# Fitting a minibinder to a DUF402 protein

The target is a bacterial protein containing a DUF402 domain. Its binding site is a largely helical surface, with hydrophobic patches bordered by acidic residues and neighbouring strands.

Target sequence: MNKIQLFRRRYIPDEIKELKDDIVLSADDKMILTKWNVLKPRKDIARGVSAYFLDKGIKVSKVYDAEDNLVYWYCDIIETVHEEGSLKYVFNDLLIDVLVYPDGFVKVVDMDEFADVMDEKRLDNSVIAQALRSADALLQVIYSGKFVNYTKIIEDAENI

Starting binder: KKTFFEKAYNFLNNLLDFLKEVFGVSDKKANEFKKIGEKAIKEVAKSKSLSKGDKEKDKDGKKGRGESKVERALFLLLHLFLAFLFQIKKNQ

Co-folded model of the target and the binder:
Amino acid sequence: MNKIQLFRRRYIPDEIKELKDDIVLSADDKMILTKWNVLKPRKDIARGVSAYFLDKGIKVSKVYDAEDNLVYWYCDIIETVHEEGSLKYVFNDLLIDVLVYPDGFVKVVDMDEFADVMDEKRLDNSVIAQALRSADALLQVIYSGKFVNYTKIIEDAENI
Amino acid sequence: KKTFFEKAYNFLNNLLDFLKEVFGVSDKKANEFKKIGEKAIKEVAKSKSLSKGDKEKDKDGKKGRGESKVERALFLLLHLFLAFLFQIKKNQ
Repeated sequence: MNKIQLFRRRYIPDEIKELKDDIVLSADDKMILTKWNVLKPRKDIARGVSAYFLDKGIKVSKVYDAEDNLVYWYCDIIETVHEEGSLKYVFNDLLIDVLVYPDGFVKVVDMDEFADVMDEKRLDNSVIAQALRSADALLQVIYSGKFVNYTKIIEDAENI
Repeated sequence: KKTFFEKAYNFLNNLLDFLKEVFGVSDKKANEFKKIGEKAIKEVAKSKSLSKGDKEKDKDGKKGRGESKVERALFLLLHLFLAFLFQIKKNQ
């Protein structure tokens, strides 16, 4: 049985890291579901369940603390690099992250890092434009009340 | 190092460049957004902060709800930019 390999590419700092301890729950052409534990002990979060929406450029994670309380839904804007037929997936982190709290509060994080990247011209304009388009699409889903379409998929996967 | 106004205006100017060069927006439309963005920066500068979360965040998915004036300005500018782009897309 061949295992898919998941990699996270960051631009700041510039690194690629294999997510070898993440457990793949399912994978198809449109979506990969995983569960994971934090690599280093933390007081704020402990584990999560993630859906990579490969055709939408987002990753949505249900994040729990050590007492199994929902902390938030963490949304990453990503670019998926995958050759057809390959077992390898590379997820380029496009810098913009969106938190959705259980009470509905929405926060966009890492904005000062994103602003610095733009000032310093550290990424091509095409990458920045892709990140902005994907963030727009995600925020439209959240503010239109359709975020449940993503969270339900993750919650159904937890029950299996 | 960089002040609140320096960071906020730099970000606004980068967004304006994107409107014109990447999204093909006319100078007139870009100037409309510039005025919206400048007003937003000034309003955040006048506002009182509830608390400051100036600490650099670990990417492991955790940041507190508190935010600095800089973070608030950048978030507001991004939100206004995306709303402005949405209106332009309706006119294509």

All structures and outcomes here are computed predictions, untested by experiment. The binder has 92 residues, so higher numbers always belong to the target; lower numbers are the binder's unless marked otherwise.

## Helix 1 and the binder's periphery

K59Y replaces a helix 3 lysine that has no lasting target contact. How should it rank against the starting design? Level with it, by prediction. Tyr59 does not engage the target either, and the start remains the working design.

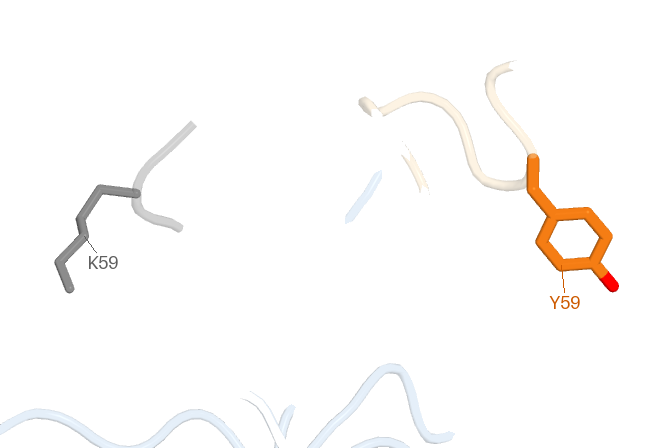
K59Y appears with the old side chain gray and the new orange; target residues, blue in close-ups, are too distant to draw. Dashes in these pictures mark polar contacts in a single prediction; a bond that most other predictions lack is treated as absent in the text.

Asn10 on helix 1 rests against Asp119 and hydrogen-bonds to it. What's the verdict on N10D? Unfavourable, with weaker predicted binding. No reliable bound arrangement emerges, so repulsion between the two aspartates is only a plausible explanation.

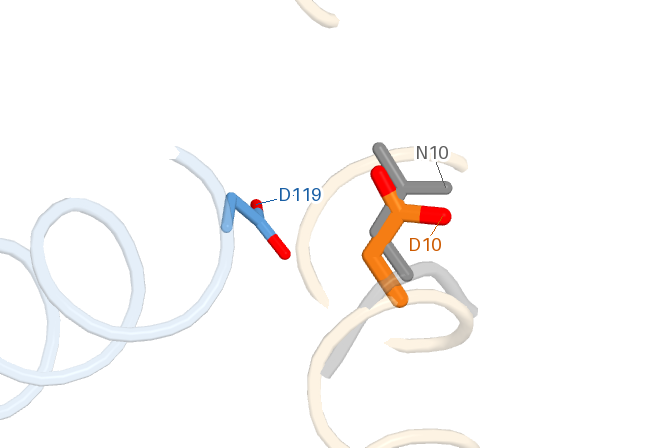
N10D is shown with target Asp119.

Phe18 on helix 1 contacts Met118, Asn125, Ile128, Ala129 and Leu132. Might F18V be expected to bind more poorly? No; it should bind far better, and it becomes the working design. Val18 keeps Asn125, Ile128 and Ala129, while Glu21 gains a hydrogen bond to Asn125, and Val22 and Phe23 reach Ala129. Although His79 loses Tyr143, removing the bulky ring probably lets this end of the helix settle closer.

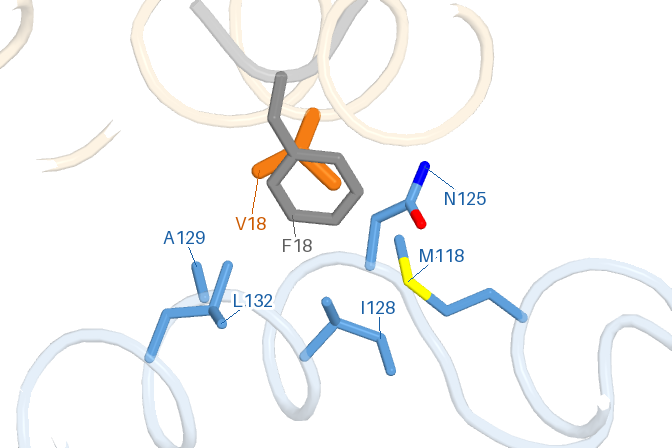
F18V is shown among target Met118, Asn125, Ile128, Ala129 and Leu132.

Loop residue Lys63 now forms a salt bridge with Asp110. Where should K63Y rank? About level in predicted binding, so lysine stays. Tyr63 lies against Leu99, Val109 and Asp110, hydrogen-bonds to Asp110 and makes a backbone hydrogen bond with Tyr101. These gains may simply offset the lost charge pair.

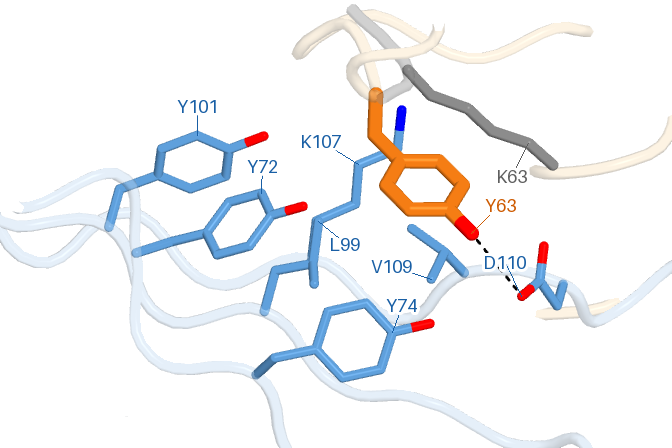
K63Y is shown with target residues including Leu99, Tyr101, Val109 and Asp110.

Phe11 on helix 1 covers Met111, Phe114, Ala115 and Met118. What's the verdict on F11L? Strongly unfavourable, with far weaker predicted binding. Leu11 retains only Ala115, suggesting that this design depends on the ring to cover the hydrophobic patch.

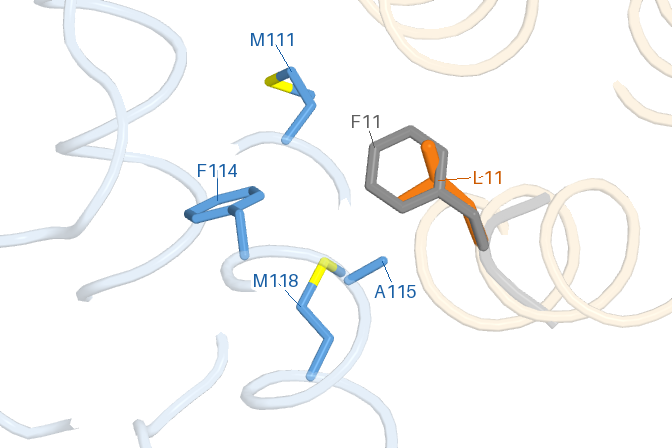
F11L is shown against target Met111, Phe114, Ala115 and Met118.

Asn10 grazes Asp119, Gly64 makes a backbone hydrogen bond with Lys107, and Arg65 lies against Tyr101 and Phe105 while pairing with Asp103. Might N10D, G64F and R65K together bind more poorly? Yes, far poorer binding is expected. The binder shifts, Asp10 sits near the like-charged Asp119, positions 64 and 66 lose their bonds to Lys107, and Lys65 pairs with Glu113. Repulsion and lost glycine flexibility could both contribute.

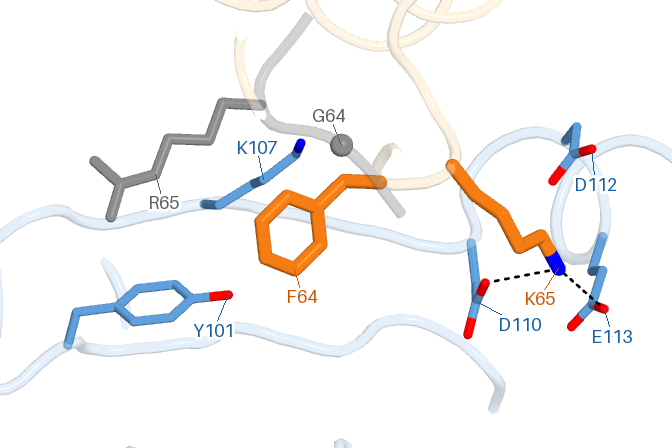
G64F and R65K are shown with target Tyr101, Lys107, Asp110, Asp112 and Glu113.

Asp54 on helix 3 has no persistent target partner. How should D54A rank? Level with the working design, the prediction says. Ala54 also stays out of the interface, which probably explains the indifference. Only F18V has been carried forward so far.

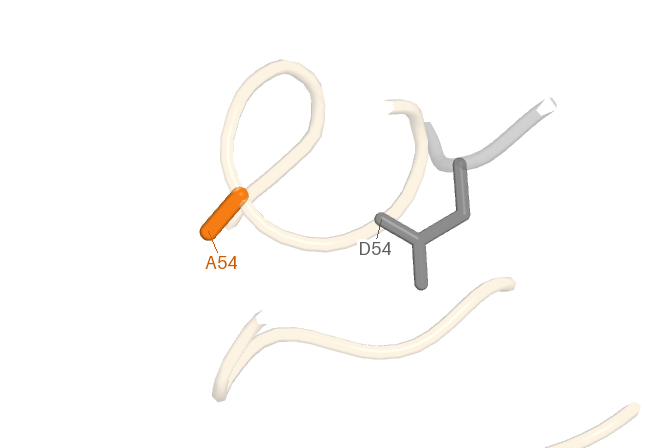
D54A is shown with no target residue near enough to draw.

## Helix 4 and the preceding loop

Phe86 on helix 4 touched Gln140 at the start but has no stable contact in the working design. What's the verdict on F86R? Favourable: predicted binding improves, and the edit is kept. Arg86 forms a salt bridge with Asp136, so its long, positive side chain apparently puts an idle position to use.

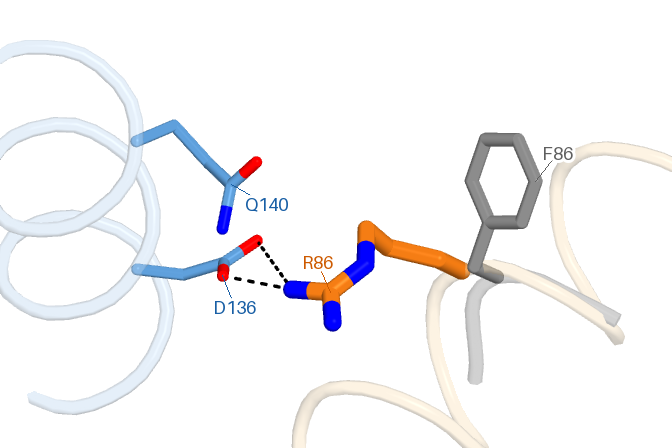
F86R is shown with target Asp136 and Gln140.

Arg65 still contacts Tyr101, Phe105 and Asp103. Might R65K alone weaken binding? No; binding should be similar, and arginine stays. Lys65 gives up those partners and merely brushes Lys107, suggesting that the arginine's contacts add little overall.

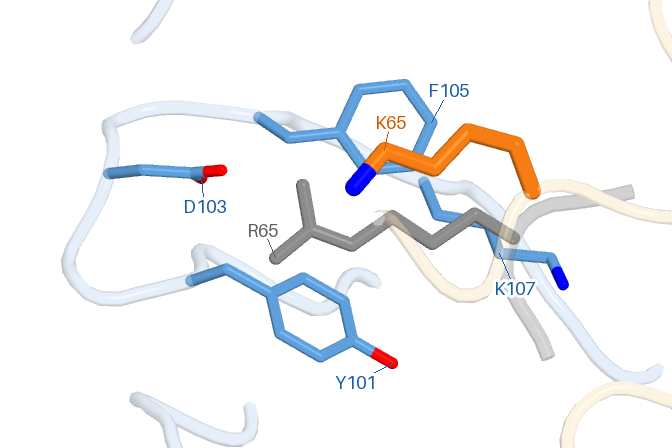
R65K is shown with target Tyr101, Asp103, Phe105 and Lys107.

Asn10 skims Asp119, Phe81 rests on Leu132, and Arg86 pairs with Asp136. How should a design combining N10R, F81L and R86Y rank? Far below the working design in predicted binding. Arg10 lies against Asp119 and Leu81 still meets Leu132, but Tyr86 finds no steady partner and Leu82 loses Leu132. The missing salt bridge is a likely contributor, though no edit is isolated here.

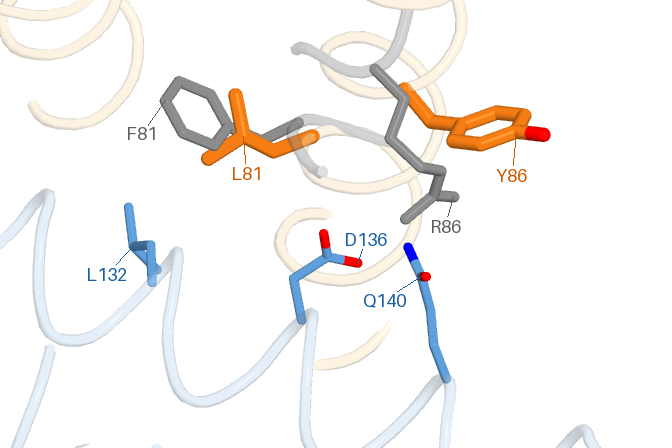
F81L and R86Y are shown with target Leu132, Asp136 and Gln140.

## The target's helical face and adjoining strand

Binder Glu21 hydrogen-bonds to Asn125. What's the verdict on E21L? Unfavourable, with weaker computed binding. Leu21 scarcely reaches Asn125, and its inability to hydrogen-bond with that amide probably accounts for the loss.

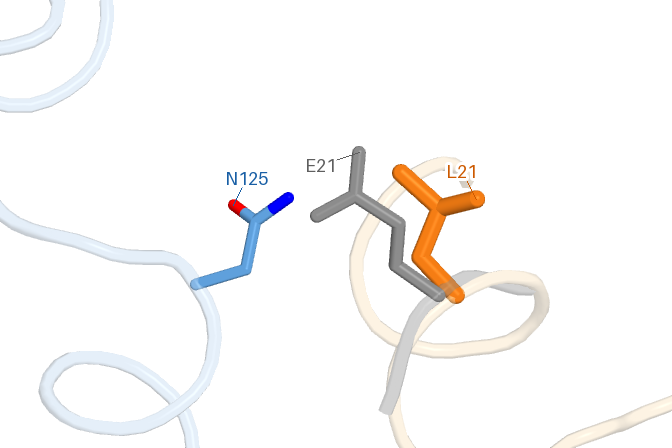
E21L is shown beside target Asn125.

Val18 contacts Asn125, Ile128 and Ala129; Arg65 meets Tyr101, Asp103 and Phe105; His79 grazes Leu139 and Tyr143. Might V18F, R65K and H79E together bind more poorly? Yes, poorer binding is expected. Phe18 adds Leu132, Lys65 keeps the arginine's partners and adds a backbone bond with Lys107, and Glu79 hydrogen-bonds to Tyr143. However, the binder shifts, and positions 21 to 23 lose the contacts gained with F18V. That points to renewed crowding at 18, although H79E may contribute.

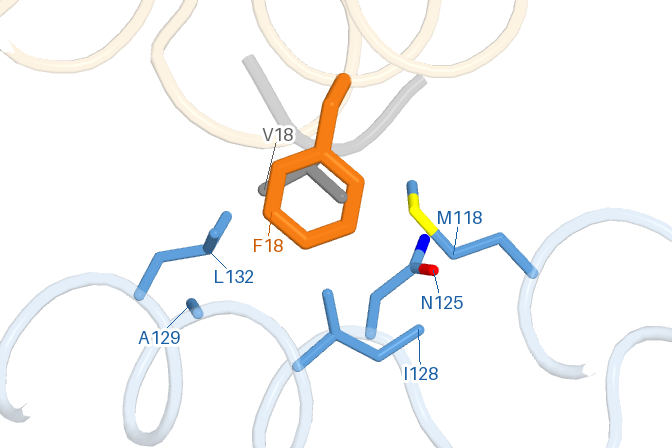
V18F is shown among target Met118, Asn125, Ile128, Ala129 and Leu132.

Leu15 on helix 1 only just reaches Met118 and Leu132. Where should L15W rank? Far below the working design, by prediction. Trp15 presses against Phe114, Met118 and Leu132, but Val18 loses Ile128 and Ala129. The large indole may prop the helix away from the target.

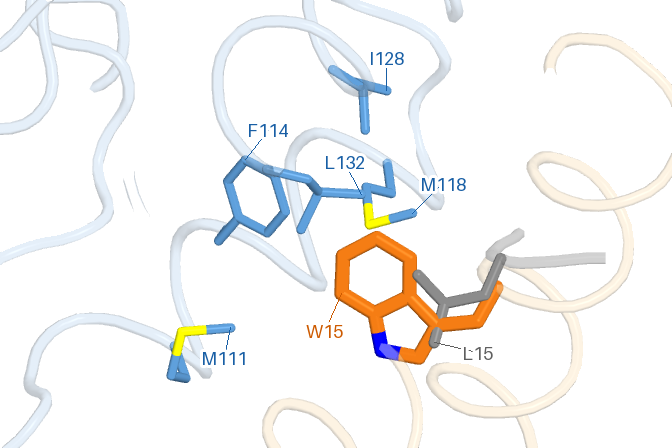
L15W is shown with target Met111, Phe114, Met118, Ile128 and Leu132.

Leu15 brushes Met118 and Leu132, Val18 meets Asn125, Ile128 and Ala129, and Phe75 on helix 4 leans on Val108. What's the verdict on L15F, V18I and F75N together? Favourable: modelled binding improves, and this becomes the working design. Phe15 sits against Met118 and Leu132, Ile18 keeps Asn125 and Ile128, and Asn75 hydrogen-bonds to the Val108 backbone. His79 also bonds to Tyr143, while Phe11 loses Met111. An amide suits an available strand backbone, but repacking along helix 1 could matter too.

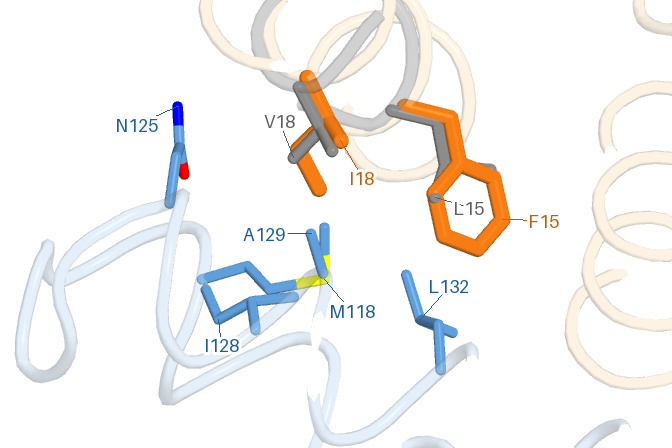
L15F and V18I are shown with target Met118, Asn125, Ile128, Ala129 and Leu132.

Loop residue Gly66 now makes only glancing contact with Lys107. Might G66D bind more poorly? No; predicted binding is similar, so glycine stays. Asp66 makes a backbone hydrogen bond with Lys107, which Glu67 also touches. Glycine made such a bond at the start, so the acidic side chain may add little.

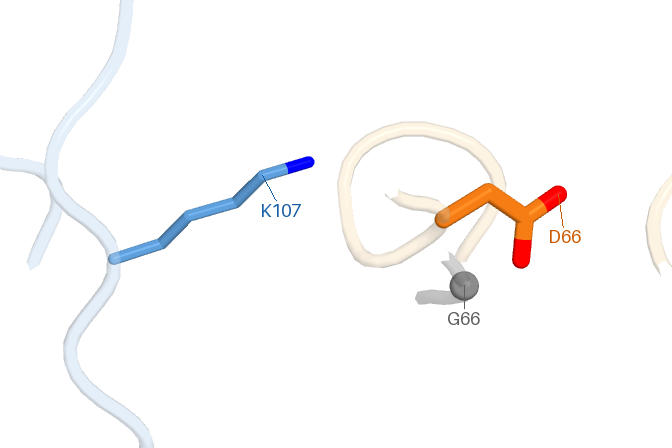
G66D is shown beside target Lys107.

Phe15 rests on Met118 and Leu132. How should the reversal F15L rank? Level in computed binding, and Phe15 is retained. Leu15 hardly reaches either partner, but Phe11 regains Met111. The gain from the three combined edits therefore probably comes from V18I, F75N or both.

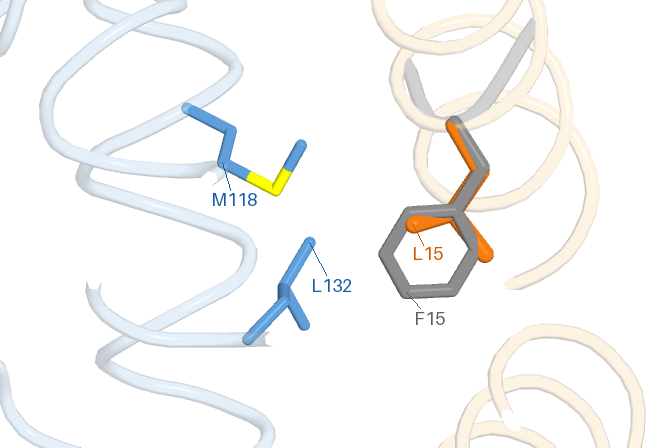
F15L is shown with target Met118 and Leu132.

Phe23 on helix 1 lies against Ala129 and Arg133. What's the verdict on F23I? Neutral: predicted binding is about unchanged, and the edit is not kept. Ile23 only skims Arg133, while Val22 picks up Ser126, perhaps in compensation.

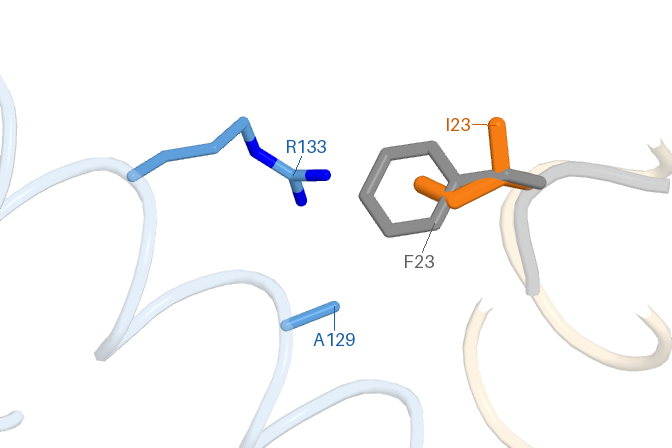
F23I is shown with target Ala129 and Arg133.

Phe11 now contacts Phe114, Ala115 and Met118. Might F11V be expected to bind more poorly? No; binding should be similar, and the working design stands. Val11 keeps Ala115 and Met118, and Asn10 gains a hydrogen bond to Asp119. That bond also appeared with the damaging F11L, so it cannot explain the contrast. Retaining Met118 may help, or the intervening edits may lessen reliance on the ring.

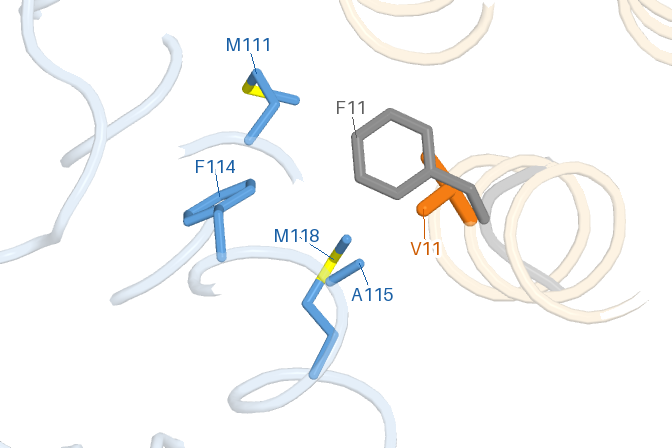
F11V is shown against target Met111, Phe114, Ala115 and Met118.

## The whole interface

The best design carries L15F, F18I, F75N and F86R relative to the start, and is predicted to bind far better.

Final binder: KKTFFEKAYNFLNNFLDILKEVFGVSDKKANEFKKIGEKAIKEVAKSKSLSKGDKEKDKDGKKGRGESKVERALNLLLHLFLAFLRQIKKNQ

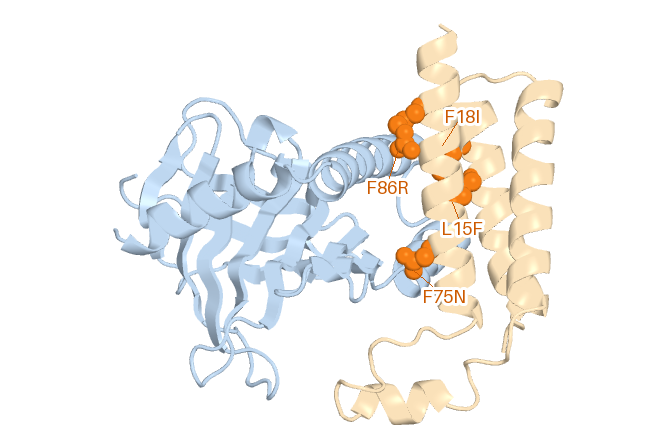
The final complex shows the target in pale blue, the binder in pale orange and the changed side chains as orange spheres.

The predictions favour two binder helices covering the target's hydrophobic surface from Met111 to Leu132. On helix 1, position 18 suits a compact, branched side chain such as valine or isoleucine, and 15 accepts leucine or phenylalanine. Phenylalanine is the safest choice at 11, where tolerance of smaller residues may depend on the rest of the design. On helix 4, Leu74, Leu78, Phe81 and Leu82 supply nonpolar contacts, though none is varied alone.

Around that core, the predictions favour matched polar partners: glutamate at 21 for target Asn125, arginine at 86 for target Asp136, and possibly asparagine at 75 for the target's Val108 backbone. Single edits at 23, 54, 59, 63, 65 and 66 make little predicted difference. The choices that look best avoided are aspartate at 10 beside target Asp119, leucine at 11 or 21, tryptophan at 15 and phenylalanine at 18, with these last two appearing to gain contacts at their neighbours' expense.